Engineer: The target is DNA polymerase III subunit epsilon from Vibrio, possibly just one domain of it.

Target sequence: MLTSLKHKFHLENIETLRQHIEEQGEWIGGWGTYLSTPLPSVTSPLQQLKYVAIDFETSGLDFKHDQILSIGLVPFSFQQIELSTVDELFISHGQYITAKSASVNQLTPKHLSQGLTIDAAMNKLFEALAGKVVLAHGAFLEKGFLSRYLSKKFGIVKLPFYFIDTMELERRFLSSNLAHSPASFQLDDLRENLGFPAYYNHSAASDALACAELFIARVHKTTSLANAALHKVMS

Starting binder sequence: MDDDDDDFDTMEFFLANVESFGSFELDLFIKFARKTGDFTDEEIQYIEDLAKEYKEEEDELLDELFGDDDLDDE

Here is the predicted structure of the unmutated complex.
């Protein structure tokens, strides 16, 4: 099918993009590790791959003007999620964080004063992503903030990552079956439907973990996904 | 504060990454684009048309992935 071939060529262009970026400089640290570590083939079965679920807690939804406050990281495979590897990177912005942002995100002054620089946090993130597929729920925000960072730091606008967006995946699955409200595709609503407790504050680590659990459950419960290749679910 | 938002080109971001967007992400981008006021009505219409094309492509992929071939009878 022309659409399937076009989608495959687009996804393979990310490896070409990574090679092009790698050739343009001598990259070090986590970014260098990311670029030099091959991604899996897009024809690989989902259940054979390694993933990192991510979630950004931000000062707001405007990636042009808002800031990342914390990054949740959950490396996993379909064989296991090791809870000892769940991490949350808190980012210090000095006095940038307003009372509004702190109240919404439930962050304490200690979290804000003891955080990493954005560069140190991104270094850890890129190292964790090496050779792995990125998983996010509603990945638009993560893509926007990542592109803003990479554009400012390295002049890179096109994101050289493989993404799976669990919101898009759930929307596709549910759109064949049910009428929907806008709130039904948010991670909190999907968690409620799965019987998880309601929380009034958001942790980037707990949201990333919930995203990973949702993805694993969807793939196991859906015969066509259980044997699907990566390129069939990448957004 | 000057956050370099004058240097970050949201249309360039969109055009560079649009092939990795799903139709849900395009809907969110349209809402974002309308709030910023930085996009012309013609630019927003282009993105809306593209979101319609993406939804049609997604429906075709859904049929391949979740179609009758995936409804296994015992």
């Amino acid at each position: 099918m022309l659409t399937s071939l076009k989608h495959k060529f687009h996804l393979e262009n990310i490896e070409t993009l990574r090679q092009h970026i790698e050739e343009q400089g001598e990259w070090i640290g986590g970014w260098g590790t990311y670029l030099s570590t091959p991604l899996p083939s897009v024809t690989s079965p989902l259940q054979q791959l390694k993933y990192v679920a991510i979630d950004f807690e931000t000062s707001g939804l405007d990636f042009k003007h808002d800031q990342i406050l914390s990054i949740g990281l959950v490396p996993f495979s379909f064989q296991q999620i090791e809870l000892s590897t769940v991490d949350e990177l808190f980012i210090s912005h000095g006095q940038y964080i307003t009372a509004k942002s702190a109240s919404v995100n439930q962050l304490t002054p200690k979290h804000l004063s003891q955080g990493l620089t954005i560069d140190a946090a991104m270094n850890k993130l890129f190292e964790a992503l090496a050779g792995k597929v990125v998983l996010a729920h509603g990945a638009f925000l993560e893509k926007g903030f990542l592109s803003r960072y990479l554009s400012k730091k390295f002049g890179i606008v096109k994101l050289p990552f493989y993404f799976i967006d669990t919101m898009e995946l759930e929307r596709r699955f549910l759109s064949s079956n049910l009428a929907h409200s806008p709130a039904s595709f948010q991670l909190d609503d999907l968690r409620e439907n799965l019987g998880f407790p309601a929380y009034y504050n958001h942790s980037a680590a707990s949201d990333a973990l919930a995203c990973a659990e949702l993805f694993i459950a969807r793939v196991h419960k859906t015969t066509s996904l259980a044997n699907a290749a990566l390129h069939k679910v990448m957004s | 504060m000057d956050d370099d938002d004058d240097d970050f080109d949201t249309m360039e971001f969109f055009l560079a990454n649009v092939e990795s967007f799903g139709s849900f992400e395009l809907d969110l981008f349209i809402k974002f684009a309308r709030k910023t006021g930085d996009f012309t009505d013609e630019e927003i219409q282009y993105i809306e048309d593209l979101a319609k094309e993406y939804k049609e492509e997604e429906d075709e992929l859904l049929d391949e992935l979740f179609g009758d071939d995936d409804l296994d009878d015992e």

Analyst: All structures and outcomes here are computed predictions, with no laboratory measurement behind them.

Engineer: The binder's Asn17, in helix 1, hydrogen-bonds to the backbone of target Val157 and Leu159. True or false: Asn17Asp and the starting template are predicted to bind about equally.

Analyst: False; the variant is predicted to bind far worse, and has no reliable placement on the target. Asparagine's amide can donate hydrogen bonds to backbone carbonyls, whereas aspartate only accepts, which probably explains the loss.

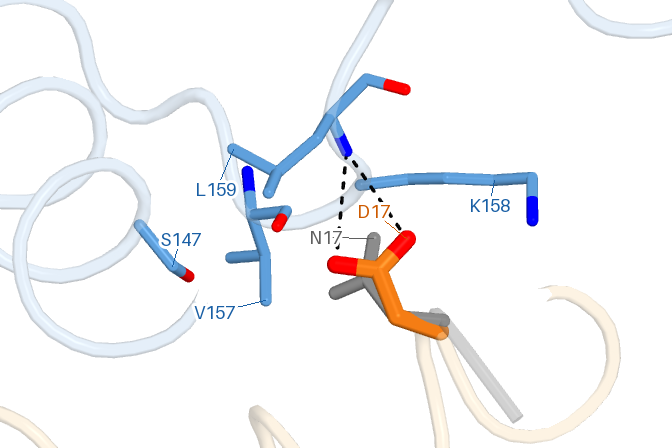
Asn17Asp near target Val157, Lys158 and Leu159, with the old side chain gray, the new one orange and target residues blue. Each close-up shows one of several predicted models, with close polar atoms joined by dashes; the text goes by what most predictions agree on, which may be fewer bonds.

Engineer: Glu12, in the same binder helix, rests against target Val157. Is Glu12Ile expected to be neutral for binding?

Analyst: No, it's predicted to be highly detrimental, leaving the binder's position uncertain. Isoleucine might seem a natural partner for valine, but its branching near the backbone may fit poorly here.

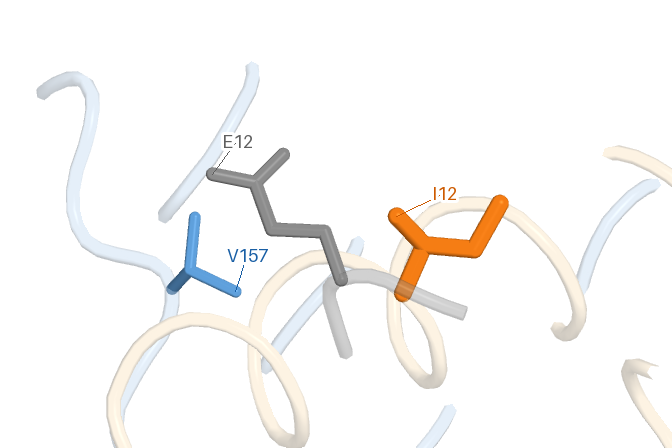
Glu12Ile by target Val157, with the variant overlaid on the template's pose.

Engineer: The binder's Ser20, late in helix 1, hydrogen-bonds through its backbone to target Lys143. Is predicted binding lower or higher after Ser20Leu?

Analyst: Lower. Leucine keeps that bond and reaches target His10 and Leu159, but binder Leu28, Phe32 and Asp38 lose their respective contacts with target Phe140, Phe63 and Lys64. The greasy side chain may fit at the expense of packing elsewhere.

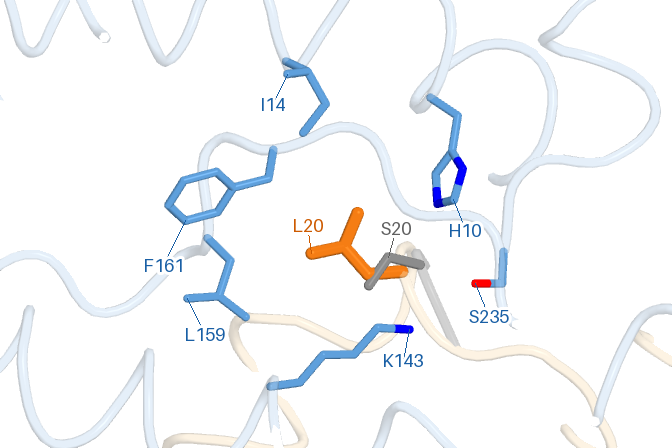
Ser20Leu among target His10, Lys143 and Leu159.

Engineer: Back to the binder's Glu12, against target Val157. Would you say the Glu12Gln design and the template have about equal predicted affinity?

Analyst: Yes, about equal, so the template stays. Glutamine still meets Val157, and binder Ser20 adds a hydrogen bond to target Lys143. The charge appears dispensable, so isoleucine's problem is more likely its shape or lack of polarity.

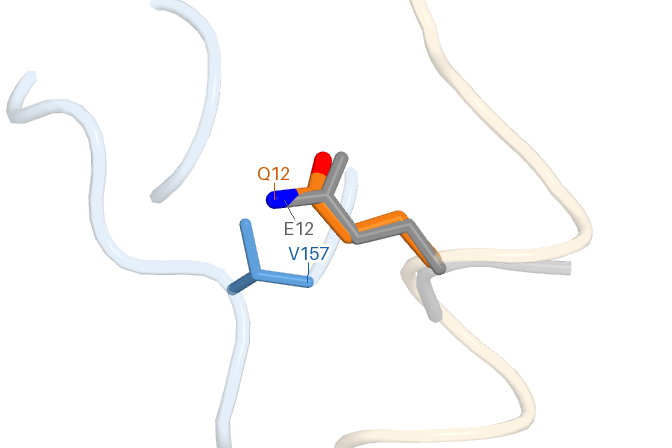
Glu12Gln next to target Val157.

Engineer: Is Ser20Asn neutral in the predictions, at the binder position whose backbone bonds to target Lys143?

Analyst: Yes, neutral. The backbone bond survives, though binder Glu57 slips off target Thr3. A compact polar residue seems easier to accommodate here than leucine.

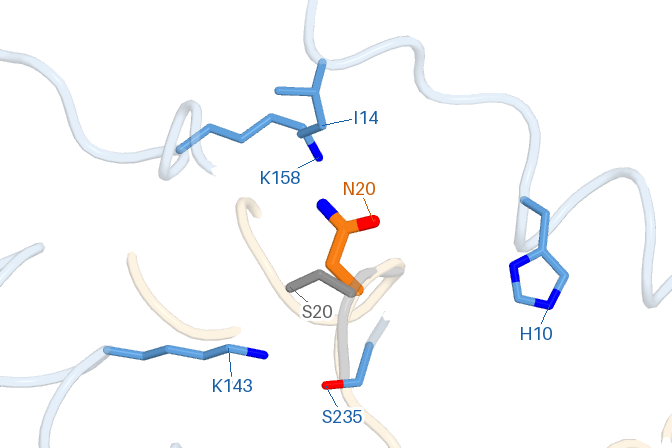
Ser20Asn near target His10, Lys143 and Lys158.

Engineer: Phe8, in the binder's opening loop, nestles among target Phe63, Ser147, Arg148 and Ser151. Does Phe8Thr lower or raise predicted binding?

Analyst: It lowers it sharply, and no dependable bound arrangement emerges. Threonine is probably too small to span the surface the ring covers, which suggests Phe8 is an anchor.

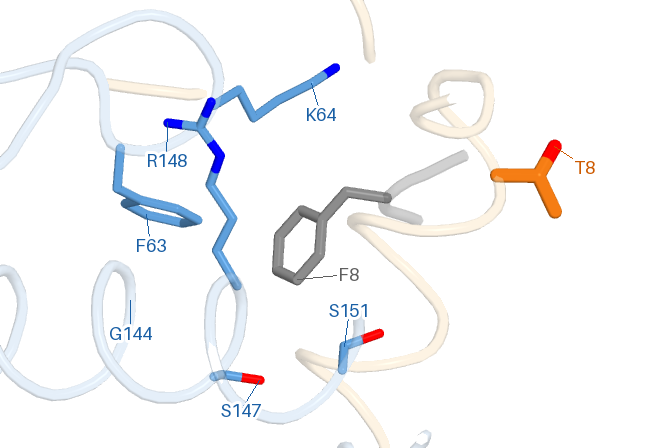
Phe8Thr overlaid on the template's pose, among target Phe63, Ser147, Arg148 and Ser151.

Engineer: Glu19, in binder helix 1, only grazes target His10 and Lys158. True or false: Glu19Leu leaves predicted binding about the same.

Analyst: True. Leucine settles against His10, and binder Phe66 picks up target Arg172, without a net benefit. Position 19 probably lies at the tolerant rim of the interface.

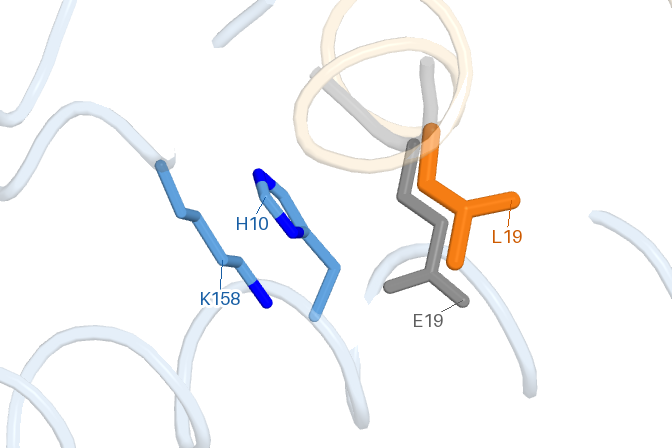
Glu19Leu beside target His10 and Lys158.

Engineer: Asp7, in the binder's opening loop, has no lasting contact with the target. Is Asp7Gly a neutral substitution in the modelling?

Analyst: No, it's predicted to be beneficial, and this design becomes the template. Glycine forms no persistent contact in this comparison, but binder Thr10 gains target Phe63 and binder Ser23 leans on target Arg171, while binder Lys55 no longer sits near that like-charged arginine. Extra flexibility beside Phe8 may help the binder settle, though the local contacts don't establish a cause.

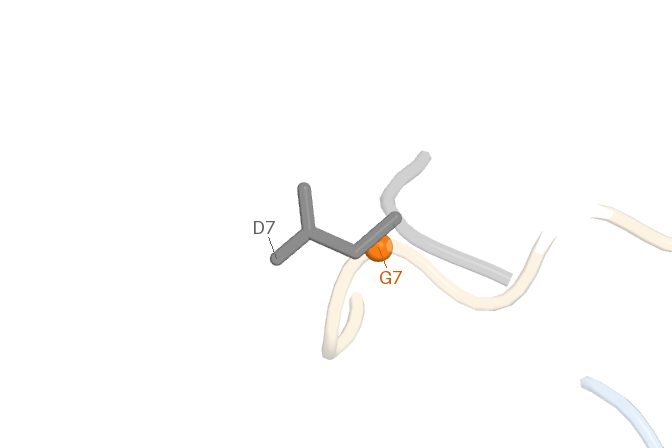
Asp7Gly, with no target residue close enough to draw.

Engineer: Phe29, in binder helix 2, lies against target Phe140. Is expected binding lower or higher with Phe29Met?

Analyst: Lower. Methionine still reaches Phe140, but binder Phe13 loses target Phe63, binder Ser23 loses target Arg171, and binder Asp38 ends up near the like charge of target Asp62. A few new contacts don't compensate. A rigid ring probably supports this aromatic cluster better than a flexible chain.

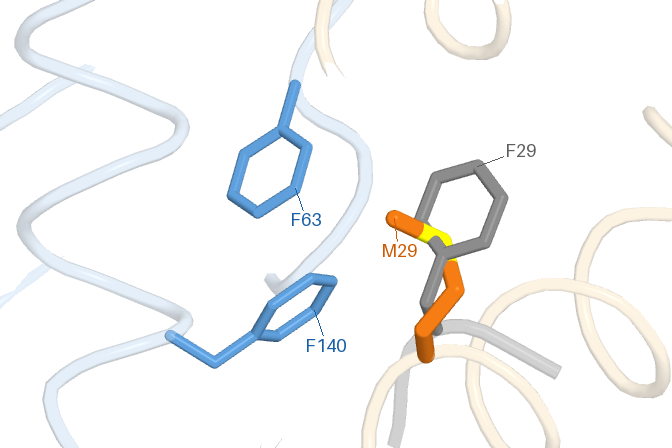
Phe29Met near target Phe63 and Phe140.

Engineer: Asp38, in the loop after binder helix 2, forms a salt bridge with target Lys64. My claim is that Asp38Tyr and the template are predicted to bind about equally. True or false?

Analyst: False; the variant is predicted to bind better, and becomes the template with Gly7 retained. Tyrosine hydrogen-bonds to target Asp62 and His65 and lies across both of them and Lys64. The binder shifts, and its Thr10 leaves target Phe63. A broad ring with a polar tip likely suits this target loop better than a negative charge close to Asp62.

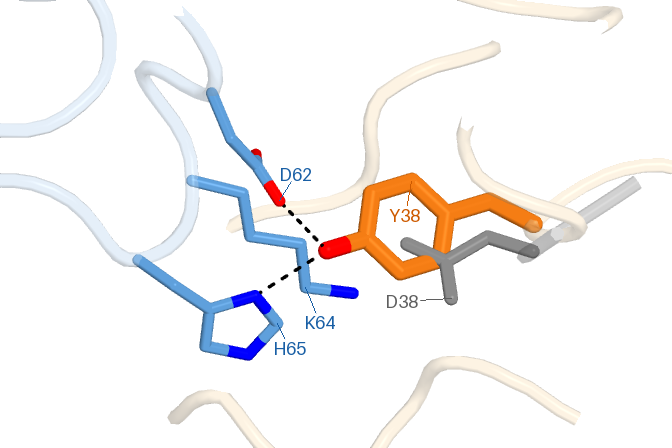
Asp38Tyr with target Asp62, Lys64 and His65.

Engineer: Glu74, at the tip of the binder's tail, has no regular target partner. Is Glu74Gln predicted to be neutral?

Analyst: Yes, neutral. Glutamine finds no partner either, although far away the backbone of binder Phe8 gains a hydrogen bond to target Lys64. The side-chain charge at this tip seems unimportant.

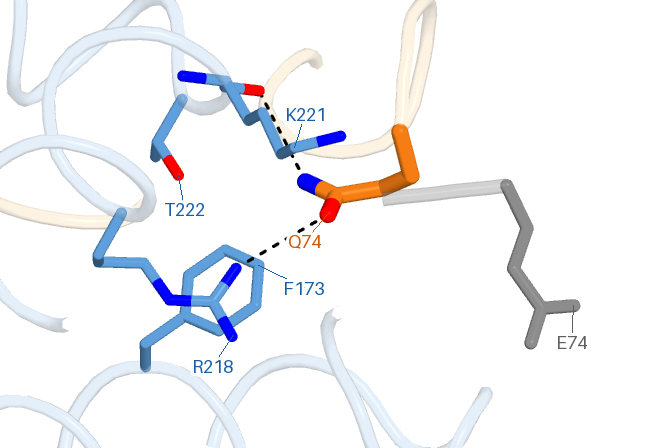
Glu74Gln near target Phe173, Arg218, Lys221 and Thr222, with the old binder overlaid on the new pose.

Engineer: In this template, binder Ser20 bonds to target Lys143 through both backbone and side chain. Is predicted binding lower or higher after Ser20Asp?

Analyst: Neither; essentially the same. Aspartate keeps the backbone bond and trades the side-chain one for a salt bridge with target Lys158. Like asparagine, it is compact and polar, which appears to suit this spot.

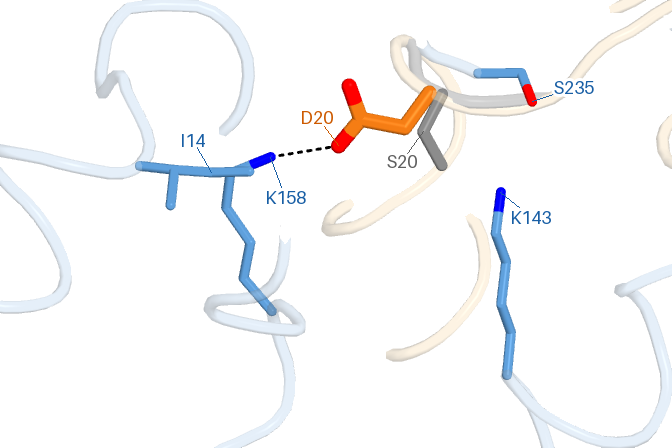
Ser20Asp near target Lys143 and Lys158.

Engineer: Leu71, in the binder's tail, just brushes target Ser176. True or false: Leu71Ala matches the template in predicted binding.

Analyst: True, near enough. Alanine gives up that faint contact, which presumably contributes little.

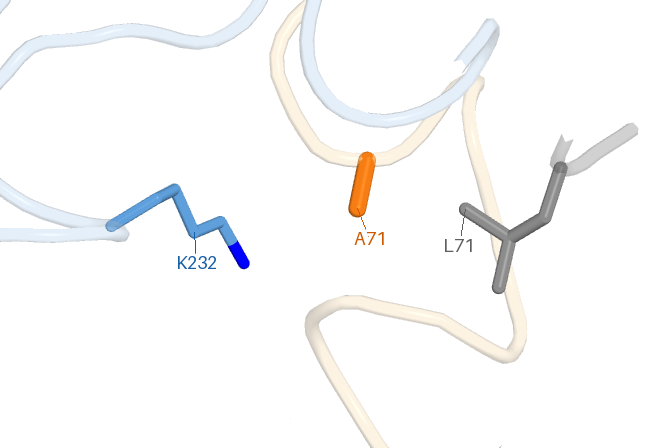
Leu71Ala near target Lys232, with the old binder overlaid on the new pose.

Engineer: Leu15, in binder helix 1, doesn't consistently touch the target. Is Leu15Met neutral as far as computed binding goes?

Analyst: Yes. Methionine also stays out of the interface, and both residues are hydrophobic and comfortable in a helix, so there is likely little to change.

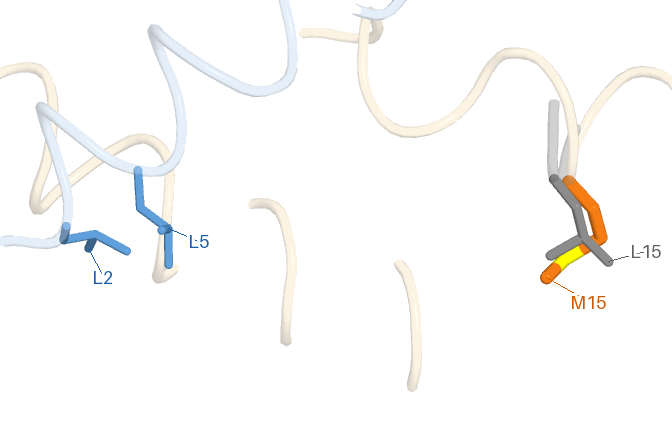
Leu15Met near target Leu2 and Leu5.

Engineer: The template still has Leu71, skimming target Ser176. Does Leu71Phe raise or lower predicted binding?

Analyst: Neither, to any real extent. The ring meets target Phe173, Ser176 and Thr222, yet does no better than leucine. Since alanine is tolerated too, the tail may be too mobile for its contacts to matter much.

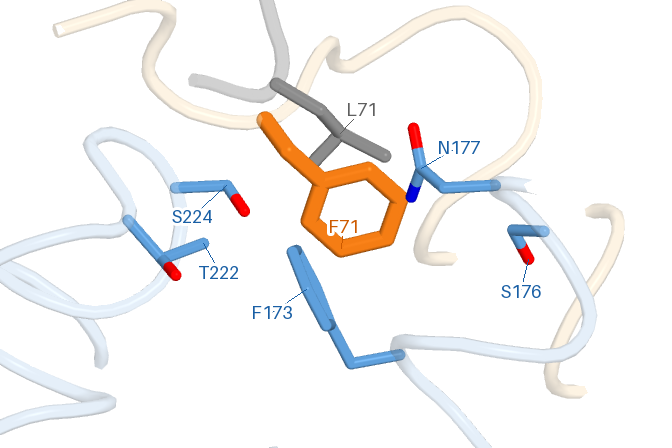
Leu71Phe among target Phe173, Ser176 and Thr222.

Engineer: Phe21, in the turn between binder helices 1 and 2, presses against target Lys143. Is it true that Phe21Leu and the template are expected to bind about equally?

Analyst: No; the variant is predicted to bind far worse. Leucine hardly reaches target Phe140 and Lys143. Binder Phe8 loses target Ser151, binder Phe13 loses target Phe63, and binder Ser20 loses its side-chain bond to Lys143, despite new hydrogen bonds from binder Glu25 and Asp70. The flat ring probably both covers the lysine and braces the neighbouring contacts.

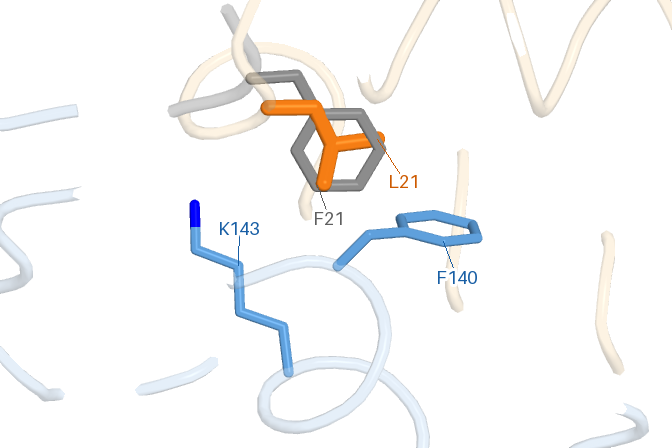
Phe21Leu beside target Phe140 and Lys143.

Engineer: Asp72, in the binder's tail, makes glancing contact with target Lys221, Thr222 and Thr223. Is Asp72His neutral for predicted binding?

Analyst: Yes, neutral, and the template stays. Histidine holds no lasting contact, again suggesting that the tail contributes little.

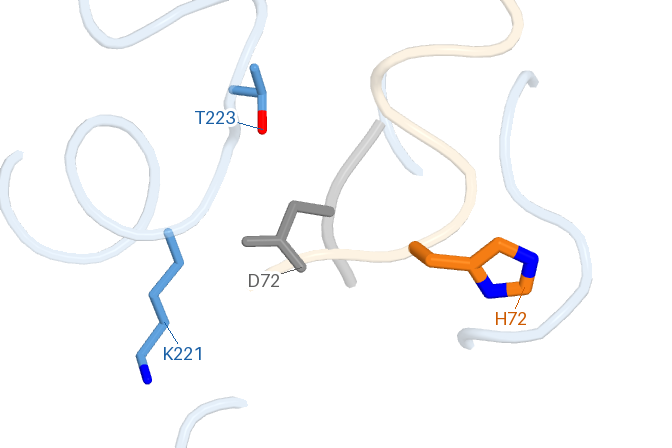
Asp72His near target Lys221 and Thr223.

Engineer: Which design is best overall?

Analyst: The one carrying Asp7Gly and Asp38Tyr. It is predicted to bind far better than the starting binder, with a confidently modelled interface.

Final binder sequence: MDDDDDGFDTMEFFLANVESFGSFELDLFIKFARKTGYFTDEEIQYIEDLAKEYKEEEDELLDELFGDDDLDDE

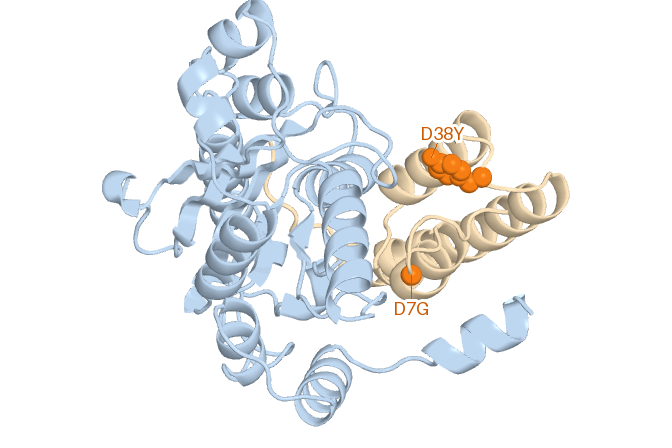
The whole final complex, with the target pale blue, the binder pale orange and the side chains at positions 7 and 38 marked by orange spheres.

Engineer: What does this target want from a binder?

Analyst: The predictions favor aromatic rings at the heart of the interface: binder Phe8 against target Phe63 and the helix bearing Ser147, Phe21 against target Lys143, and Phe29 against target Phe140. They also favor binder Asn17 as a hydrogen-bond donor to the target backbone, tyrosine at 38 across target Asp62, Lys64 and His65, and glycine at 7. Binder position 12 accepts the long, polar glutamate or glutamine, and position 20 the compact, polar serine, asparagine or aspartate.

Binder Phe13, Phe24, Glu25, Leu28 and Phe32 are also well embedded in the modelled interface, but no substitution tests them. Binder positions 15, 19, 71, 72 and 74 tolerate the substitutions tried, without gain. The predictions argue against replacing the rings at 8, 21 or 29 with smaller or more flexible side chains, and against aspartate at 17, isoleucine at 12 or leucine at 20.